Mutating a minibinder against a Rhizorhabdus DUF3168 protein

The target is a DUF3168 domain-containing protein from Rhizorhabdus: MEEWLRAKMLASAGITAIAGNHVDWGLRPAGDQMPGIGLTVISNPLARRMTGKPTWRDARVQADCWATTPGEAIRLGRAIEDQFEGLRETVDGKKYRVFVIDADGKTEPDAARIAHRAQVDLRISYQV

The starting minibinder is: LEFLRRRLDAGVDPDIFYNQAKRYDRRLFRRYKRERERNRERGRGRDREREREIDREYEREVRQLDRVYIEFLERYF

Predicted complex (target, then binder):
């Protein structure tokens, strides 16, 4: 799921027009490579029964959209929403279904430099 | 959560269920974020134990929602 999500973001014209290739998993200090996206898994529970059919998993991923202006951070967040809300995709016979849980345009000042953050939270349901 | 379970068992329209599940997921997540933020504004020592309680409750609720939602996906997709 993690590699699929990053690859999908890097293939998105709307996202890469703002963030380029700066899409990474893990914590990003404010003001590192900006504009950029930091991805964090918030929840990915494994509790389900095996039935002999393809099994679905759910992940909740937070995308932090960092930029030097509030408008750019918000636009990057909107590009993620536009790409992923209601997305249905099949890769190698396995289905992915995504919706946006929440989108929040908060600004978080960095002590070393001005950095702005917009958060977009995704629920990603995928077959394993 | 129990209302989602009842609707799934009753065979409600998949689009209706999807939107209801989405709204519930958002409510859980927003409450979790508010509780985490409120706890961060307090003191340090008590904050860590309370933070674990907030995380545990959220994870419990998410696991329950995911079981129902995965059954939905398996039934309709």
């Amino acid at each position: 799921m993690e590699e699929w999500l990053r690859a999908k973001m890097l293939a998105s014209a709307g996202i890469t027009a703002i963030a380029g290739n700066h899409v990474d998993w893990g914590l990003r200090p404010a003001g590192d490579q900006m504009p950029g996206i930091g991805l964090t898994v918030i929840s990915n529970p494994l509790a389900r029964r095996m039935t002999g059919k393809p099994t679905w998993r759910d992940a909740r991923v937070q995308a932090d959209c960092w930029a030097t202006t509030p408008g750019e951070a918000i636009r990057l967040g909107r590009a993620i929403e536009d790409q992923f809300e209601g997305l249905r995709e099949t890769v190698d016979g396995k289905k992915y279904r995504v919706f946006v849980i929440d989108a929040d345009g908060k600004t978080e000042p960095d002590a070393a430099r001005i950095a702005h953050r917009a958060q977009v939270d995704l629920r990603i349901s995928y077959q394993v | 959560l129990e209302f989602l379970r009842r609707r799934l068992d009753a065979g409600v329209d998949p689009d209706i269920f999807y939107n209801q599940a989405k709204r519930y997921d958002r409510r859980l997540f927003r409450r979790y974020k508010r509780e985490r933020e409120r706890n961060r504004e307090r003191g340090r020592g008590r904050d860590r134990e309370r933070e674990r309680e907030i995380d545990r409750e959220y994870e419990r609720e998410v696991r329950q929602l995911d079981r129902v939602y995965i059954e939905f996906l398996e039934r309709y997709f």

All structures and binding effects described here come from computational prediction, and none from laboratory measurement.

1. Binder K33, in helix 2, forms a salt bridge with target D102, and the backbone of the terminal F77 hydrogen-bonds to target K95. What's the binding verdict on K33->Q with F77->M? Prediction: Unfavorable, with much weaker binding. The mutant has no reliable placement on the target. Losing the charge pair may matter, but the two mutations cannot be separated. The starting design remains the parent sequence, the best so far.

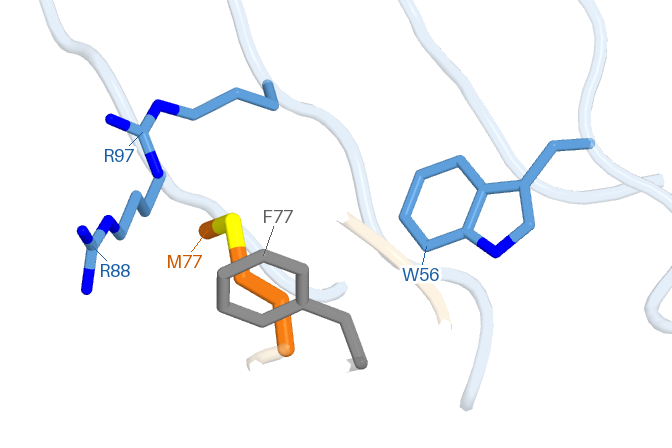
F77->M is shown near target W56, R88 and R97, with the old side chain gray, the new one orange and target residues blue. Here and below, any dashes link polar atoms that lie close in one sampled model; the text counts only contacts that most of the models share.

2. Binder Y18, in helix 2, rests against target F99, and V62, in helix 3, against target R60. Do Y18->F and V62->A together strengthen, weaken or preserve binding? Prediction: They weaken it, by this estimate, and are dropped. The bound position becomes uncertain. One removes a hydroxyl and the other trims a nonpolar contact; either could be responsible.

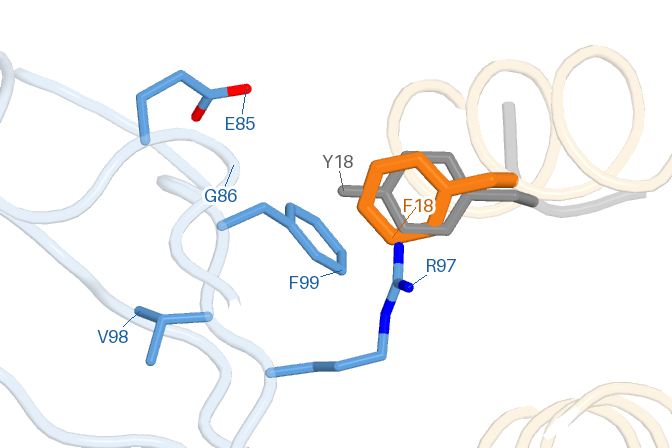
Y18->F is shown near target E85, R97 and F99.

3. Binder E74, late in helix 3, lies against target W56. What outcome is expected for E74->L relative to the parent sequence? Prediction: Likely much impaired, so E74 stays. No convincing complex emerges. Leucine might seem a natural partner for tryptophan, and the listed contact does not explain the loss. Perhaps the acid suits this arginine-rich target.

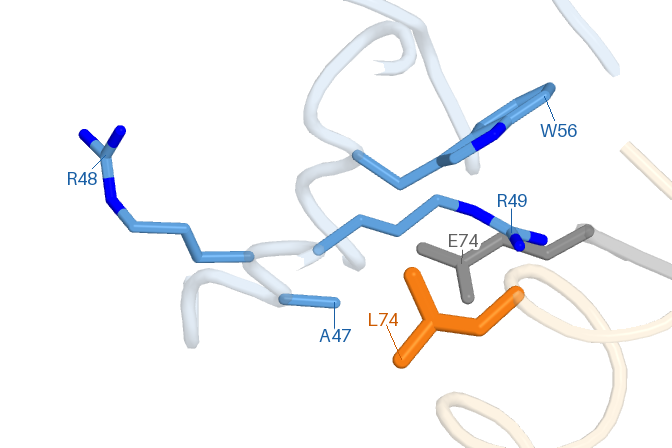
E74->L is shown near target R48, R49 and W56.

4. Binder V62 touches target R60, and E74 touches target W56. Which way does binding move with V62->Q plus E74->L? Prediction: Sharply downward, and neither is kept. Placement is again unreliable. E74->L does comparable damage alone, so this says little about glutamine at 62 except that it offers no rescue.

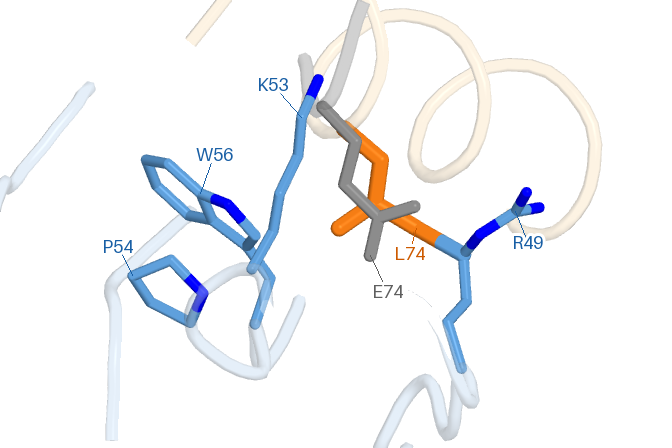
E74->L is shown near target R49, K53 and W56.

5. Binder Y18 leans on target F99. Is the mutant with only Y18->F a poorer binder than the parent sequence? Prediction: Yes, a poorer binder, with an uncertain position on the target. Y18 stays. Only the hydroxyl is removed, suggesting that it matters, although the ring contact does not reveal why.

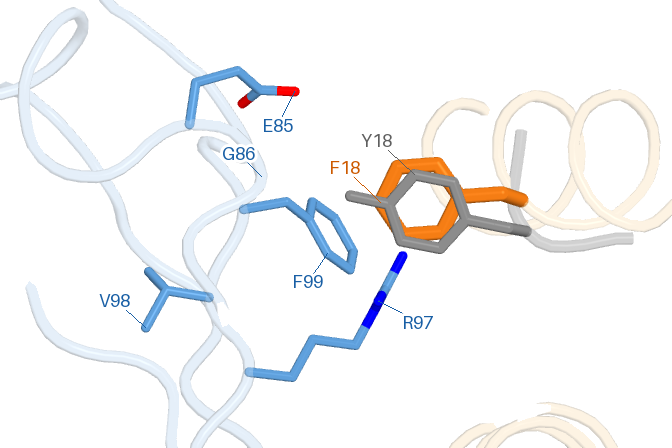
Y18->F is shown beside target E85, G86 and F99.

6. In helix 3, binder D66 bridges to target R60 and R123 but presses against the like-charged target D58, while I70 touches target W56 and D58. Do D66->N and I70->R bring about stronger binding? Prediction: Yes, stronger binding results, and both enter the parent sequence. N66 still touches D58 and hydrogen-bonds to R123. R70 forms a salt bridge with D58 and meets W56, hydrogen-bonding to its backbone. Together they probably turn repulsion around D58 into attraction.

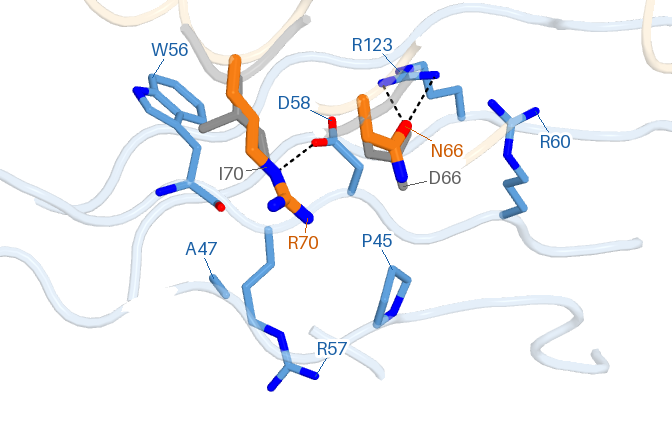
I70->R and D66->N are shown with target W56, D58, R60 and R123.

7. Binder Y18 contacts target F99, while L65, in helix 3, only grazes target R60 and R123. What's the verdict on Y18->R with L65->V? Prediction: Unfavorable, with far weaker binding and no dependable docking. Both are discarded. Losing tyrosine is a plausible cause, given Y18->F, but the valine may contribute.

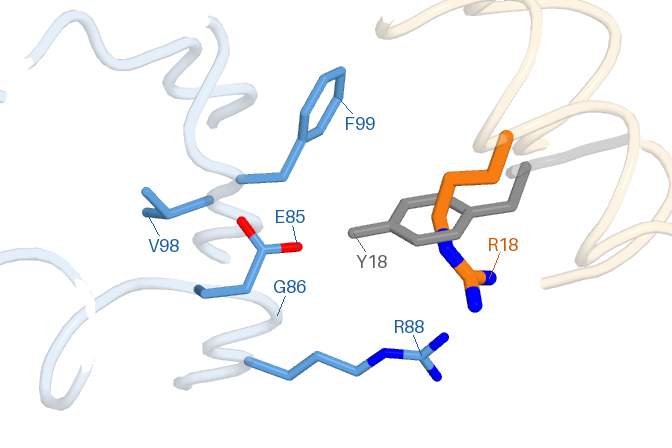
Y18->R is shown near target E85, R88 and F99.

8. Binder L65 makes only glancing contact with target R60 and R123. Does L65->D strengthen, weaken or preserve binding? Prediction: It strengthens binding, by this estimate, and joins the parent sequence. D65 forms salt bridges with both arginines, which likely suit an acid better than a hydrocarbon. Elsewhere, binder F29, E59 and V62 gain contacts with target I42, S43 and P45 respectively, while a few others lapse, including the bridge from binder K33 to target D102.

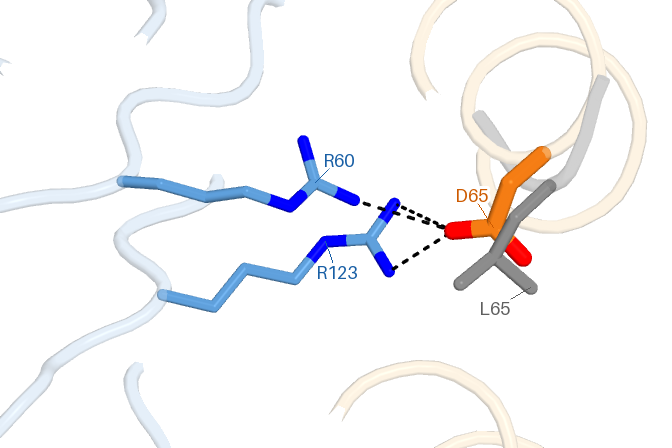
L65->D is shown with target R60 and R123.

9. Binder R26, in helix 2, touches target D102 and hydrogen-bonds to the target's I101 backbone; F77 meets target R88 and K95. How are R26->Y and F77->W expected to compare with the parent sequence? Prediction: Likely comparable, and they are not adopted. Y26 keeps the D102 contact but loses the hydrogen bond, while W77 spreads across target W56, R88, K95 and R97. Gains and losses may cancel, or neither may matter much.

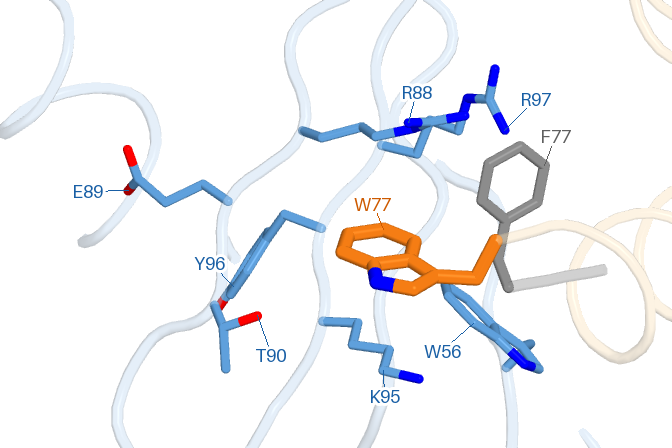
F77->W is shown among target W56, R88, K95 and R97.

10. In helix 2, binder Q20 has no consistent target contact, while F29 sits against target I42, I101 and D121. Which way does binding move with Q20->F and F29->L? Prediction: Upward, and both are carried forward. F20 also lacks a steady partner, and L29 keeps I101 and D121 but leaves I42. Binder Y18 gains a hydrogen bond to target E85, D25 regains target I101, and R26 bridges to target D102. The smaller leucine may let helix 2 settle better, though neither mutation is tested alone.

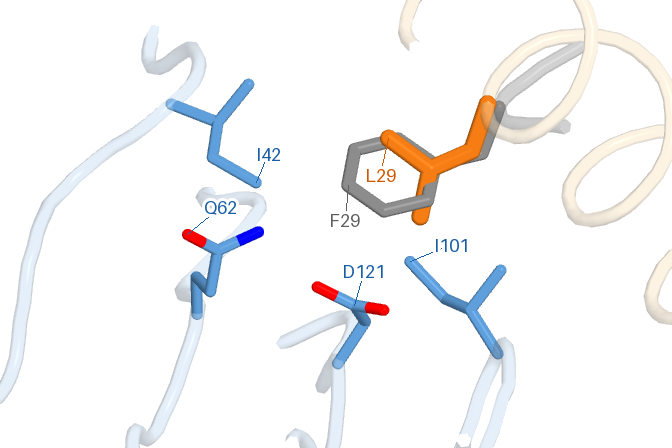
F29->L is shown with target I42, Q62, I101 and D121.

11. In helix 3, binder Y69 covers target F99 and R123, and L73 touches target W56 and R97. Is the Y69->R, L73->V mutant a poorer binder? Prediction: Yes, far poorer, so it is set aside. Its position on the target is unresolved. Arginine could repel R123, and valine may be too short to reach leucine's partners.

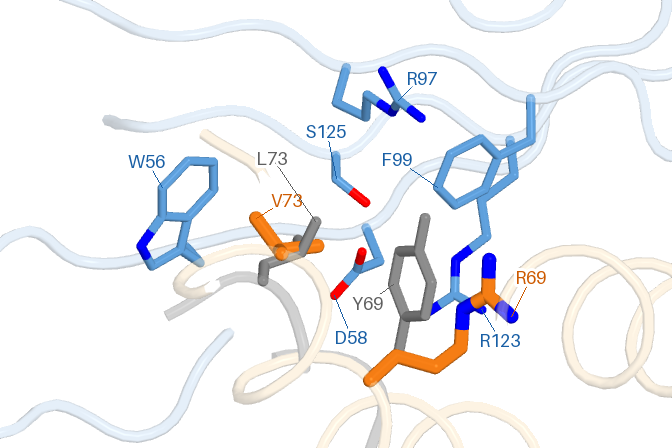
Y69->R and L73->V are shown near target W56, R97, F99 and R123.

12. Binder Y18 now hydrogen-bonds to target E85 besides touching F99, and E59, in helix 3, hydrogen-bonds to target S43 and touches P45. Do Y18->N and E59->I bring stronger binding? Prediction: No, binding weakens greatly, and the parent sequence stands. No trustworthy complex forms. Asparagine lacks tyrosine's ring and reach, and isoleucine's side chain cannot hydrogen-bond, so both are suspects.

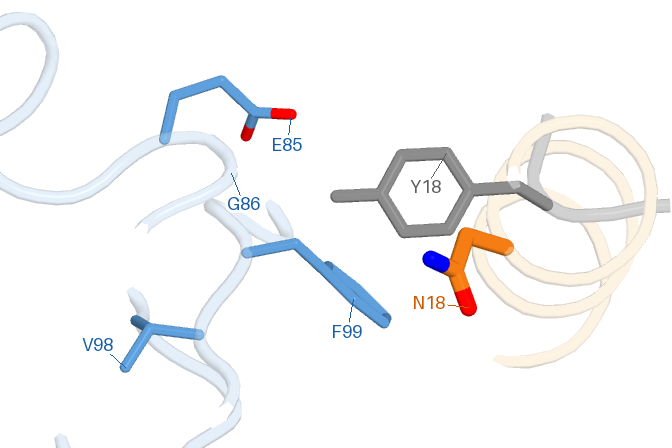
Y18->N is superimposed on the parent's pose near target E85 and F99.

13. Binder V62 nestles against target P45 and R60, while F77 now just brushes target K95 and R97. What's the verdict on V62->A with F77->L? Prediction: Indifferent, with no real change, and neither is kept. A62 scarcely reaches target S43 and R60, the L77 backbone hydrogen-bonds to R97, and binder Y18 loses its bond to target E85. Both positions seem fairly tolerant, unless their effects offset.

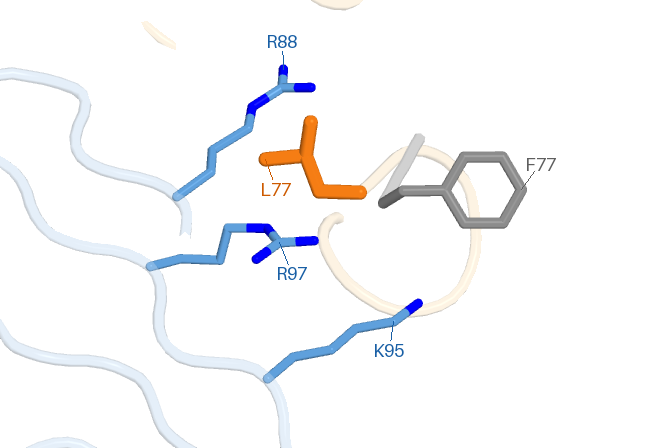
F77->L is shown near target R88, K95 and R97.

14. Binder D25, in helix 2, bridges to target R60 and R123 and touches F99 and I101; E59 meets target S43 and P45. Do D25->T and E59->P strengthen, weaken or preserve binding? Prediction: They weaken it greatly, by this estimate, and are dropped. The binder cannot be placed with confidence. Threonine gives up the charge that pairs with the arginines, and proline may disrupt helix 3.

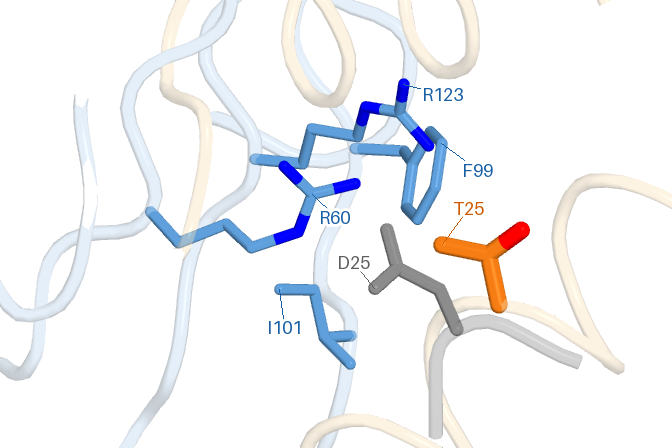
D25->T is superimposed on the parent's pose near target R60, F99, I101 and R123.

15. Binder K22, in helix 2, forms a salt bridge with target E85 and lies along F99. What outcome is expected for K22->N? Prediction: Likely much impaired, so K22 stays. N22 hydrogen-bonds to the target's V100 backbone but loses both original partners. Binder D25 and R26 also lose contacts, although F77 gains some. A long, positive side chain appears important here.

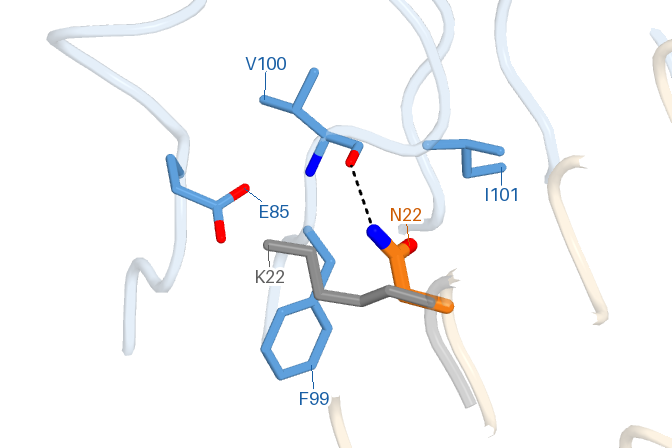
K22->N is shown with target E85, F99 and V100.

16. Binder L29 fits against target I101 and D121, and E74 against target W56. Which way does binding move with L29->Y and E74->R? Prediction: Steeply downward, and both are discarded. The docking is uncertain. Tyrosine may crowd its site, and removing the acid at 74 echoes E74->L, but the blame cannot be divided.

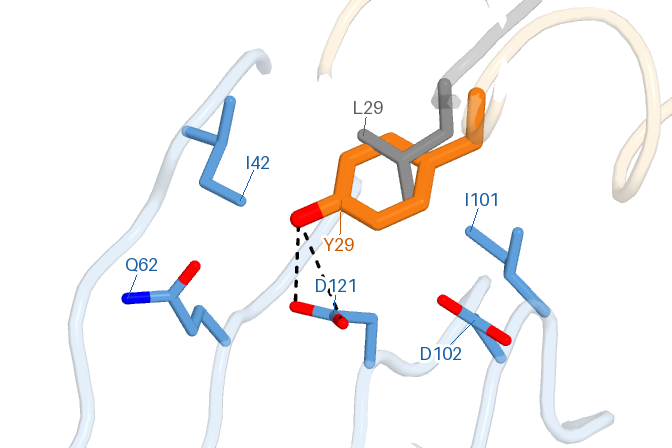
L29->Y is shown near target I42, I101 and D121.

17. Binder N66 touches target D58 and hydrogen-bonds to target R60 and R123. Is the N66->D reversion a poorer binder? Prediction: Yes, a poorer binder, so N66 stays. D66 makes salt bridges with both arginines but again puts negative charge beside D58, and binder Y18 and V62 each lose a contact. With binder D25 and D65 already serving those arginines, the repulsion probably outweighs the gain.

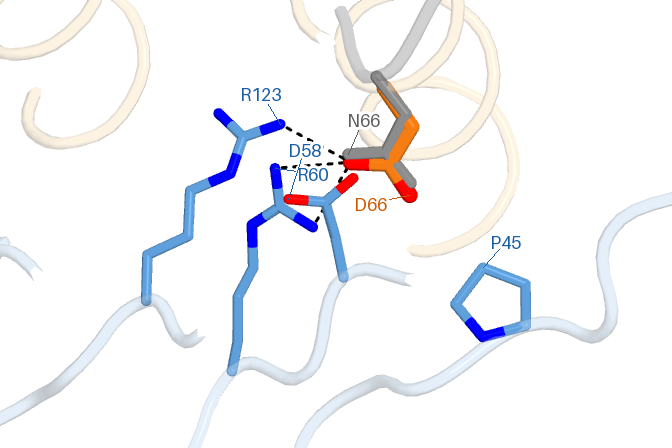
N66->D is shown with target D58, R60 and R123.

18. Binder K22 pairs with target E85 and touches F99, while D65 bridges to target R60 and R123. Do K22->R and D65->N bring stronger binding? Prediction: No, binding weakens, and neither is kept. R22 retains lysine's partners and adds contact with target V100, whereas N65 keeps only a hydrogen bond to R123. The lost salt bridges are the likelier cause, though this is not isolated.

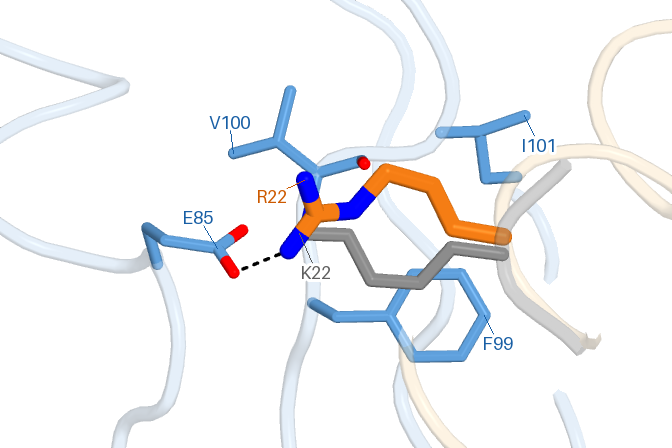
K22->R is shown with target E85, F99 and V100.

The best design comes from mutant 10 and carries Q20->F, F29->L, L65->D, D66->N and I70->R. It is predicted to bind far better than the start, with a confidently modelled interface: LEFLRRRLDAGVDPDIFYNFAKRYDRRLLRRYKRERERNRERGRGRDREREREIDREYEREVRQDNRVYREFLERYF

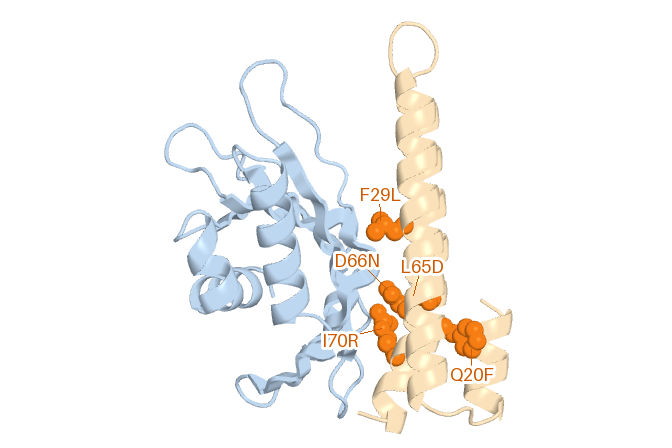
The final complex shows the target in pale blue and the binder in pale orange, with mutated side chains as orange spheres.

The predictions favor a binder whose helices 2 and 3 match the charges on the target's strands. Target R60 and R123 are best met by acids at binder 25 and 65, and target D58 by a neutral amide at 66 with arginine at 70. Binder 22 wants a long, positive side chain for target E85, and binder 18 a tyrosine spanning target E85 and F99. Binder R26, R30 and K33 pair with target D102 or D121, though none is tested alone.

Around these, the favored design keeps binder L29 on target I101, Y69 on target F99, L73 and E74 on target W56, and E59 at target S43. Binder 62 and 77 appear more forgiving. The predictions argue against an acid at 66, a short neutral residue at 22, leucine at 74 and removal of the hydroxyl at 18.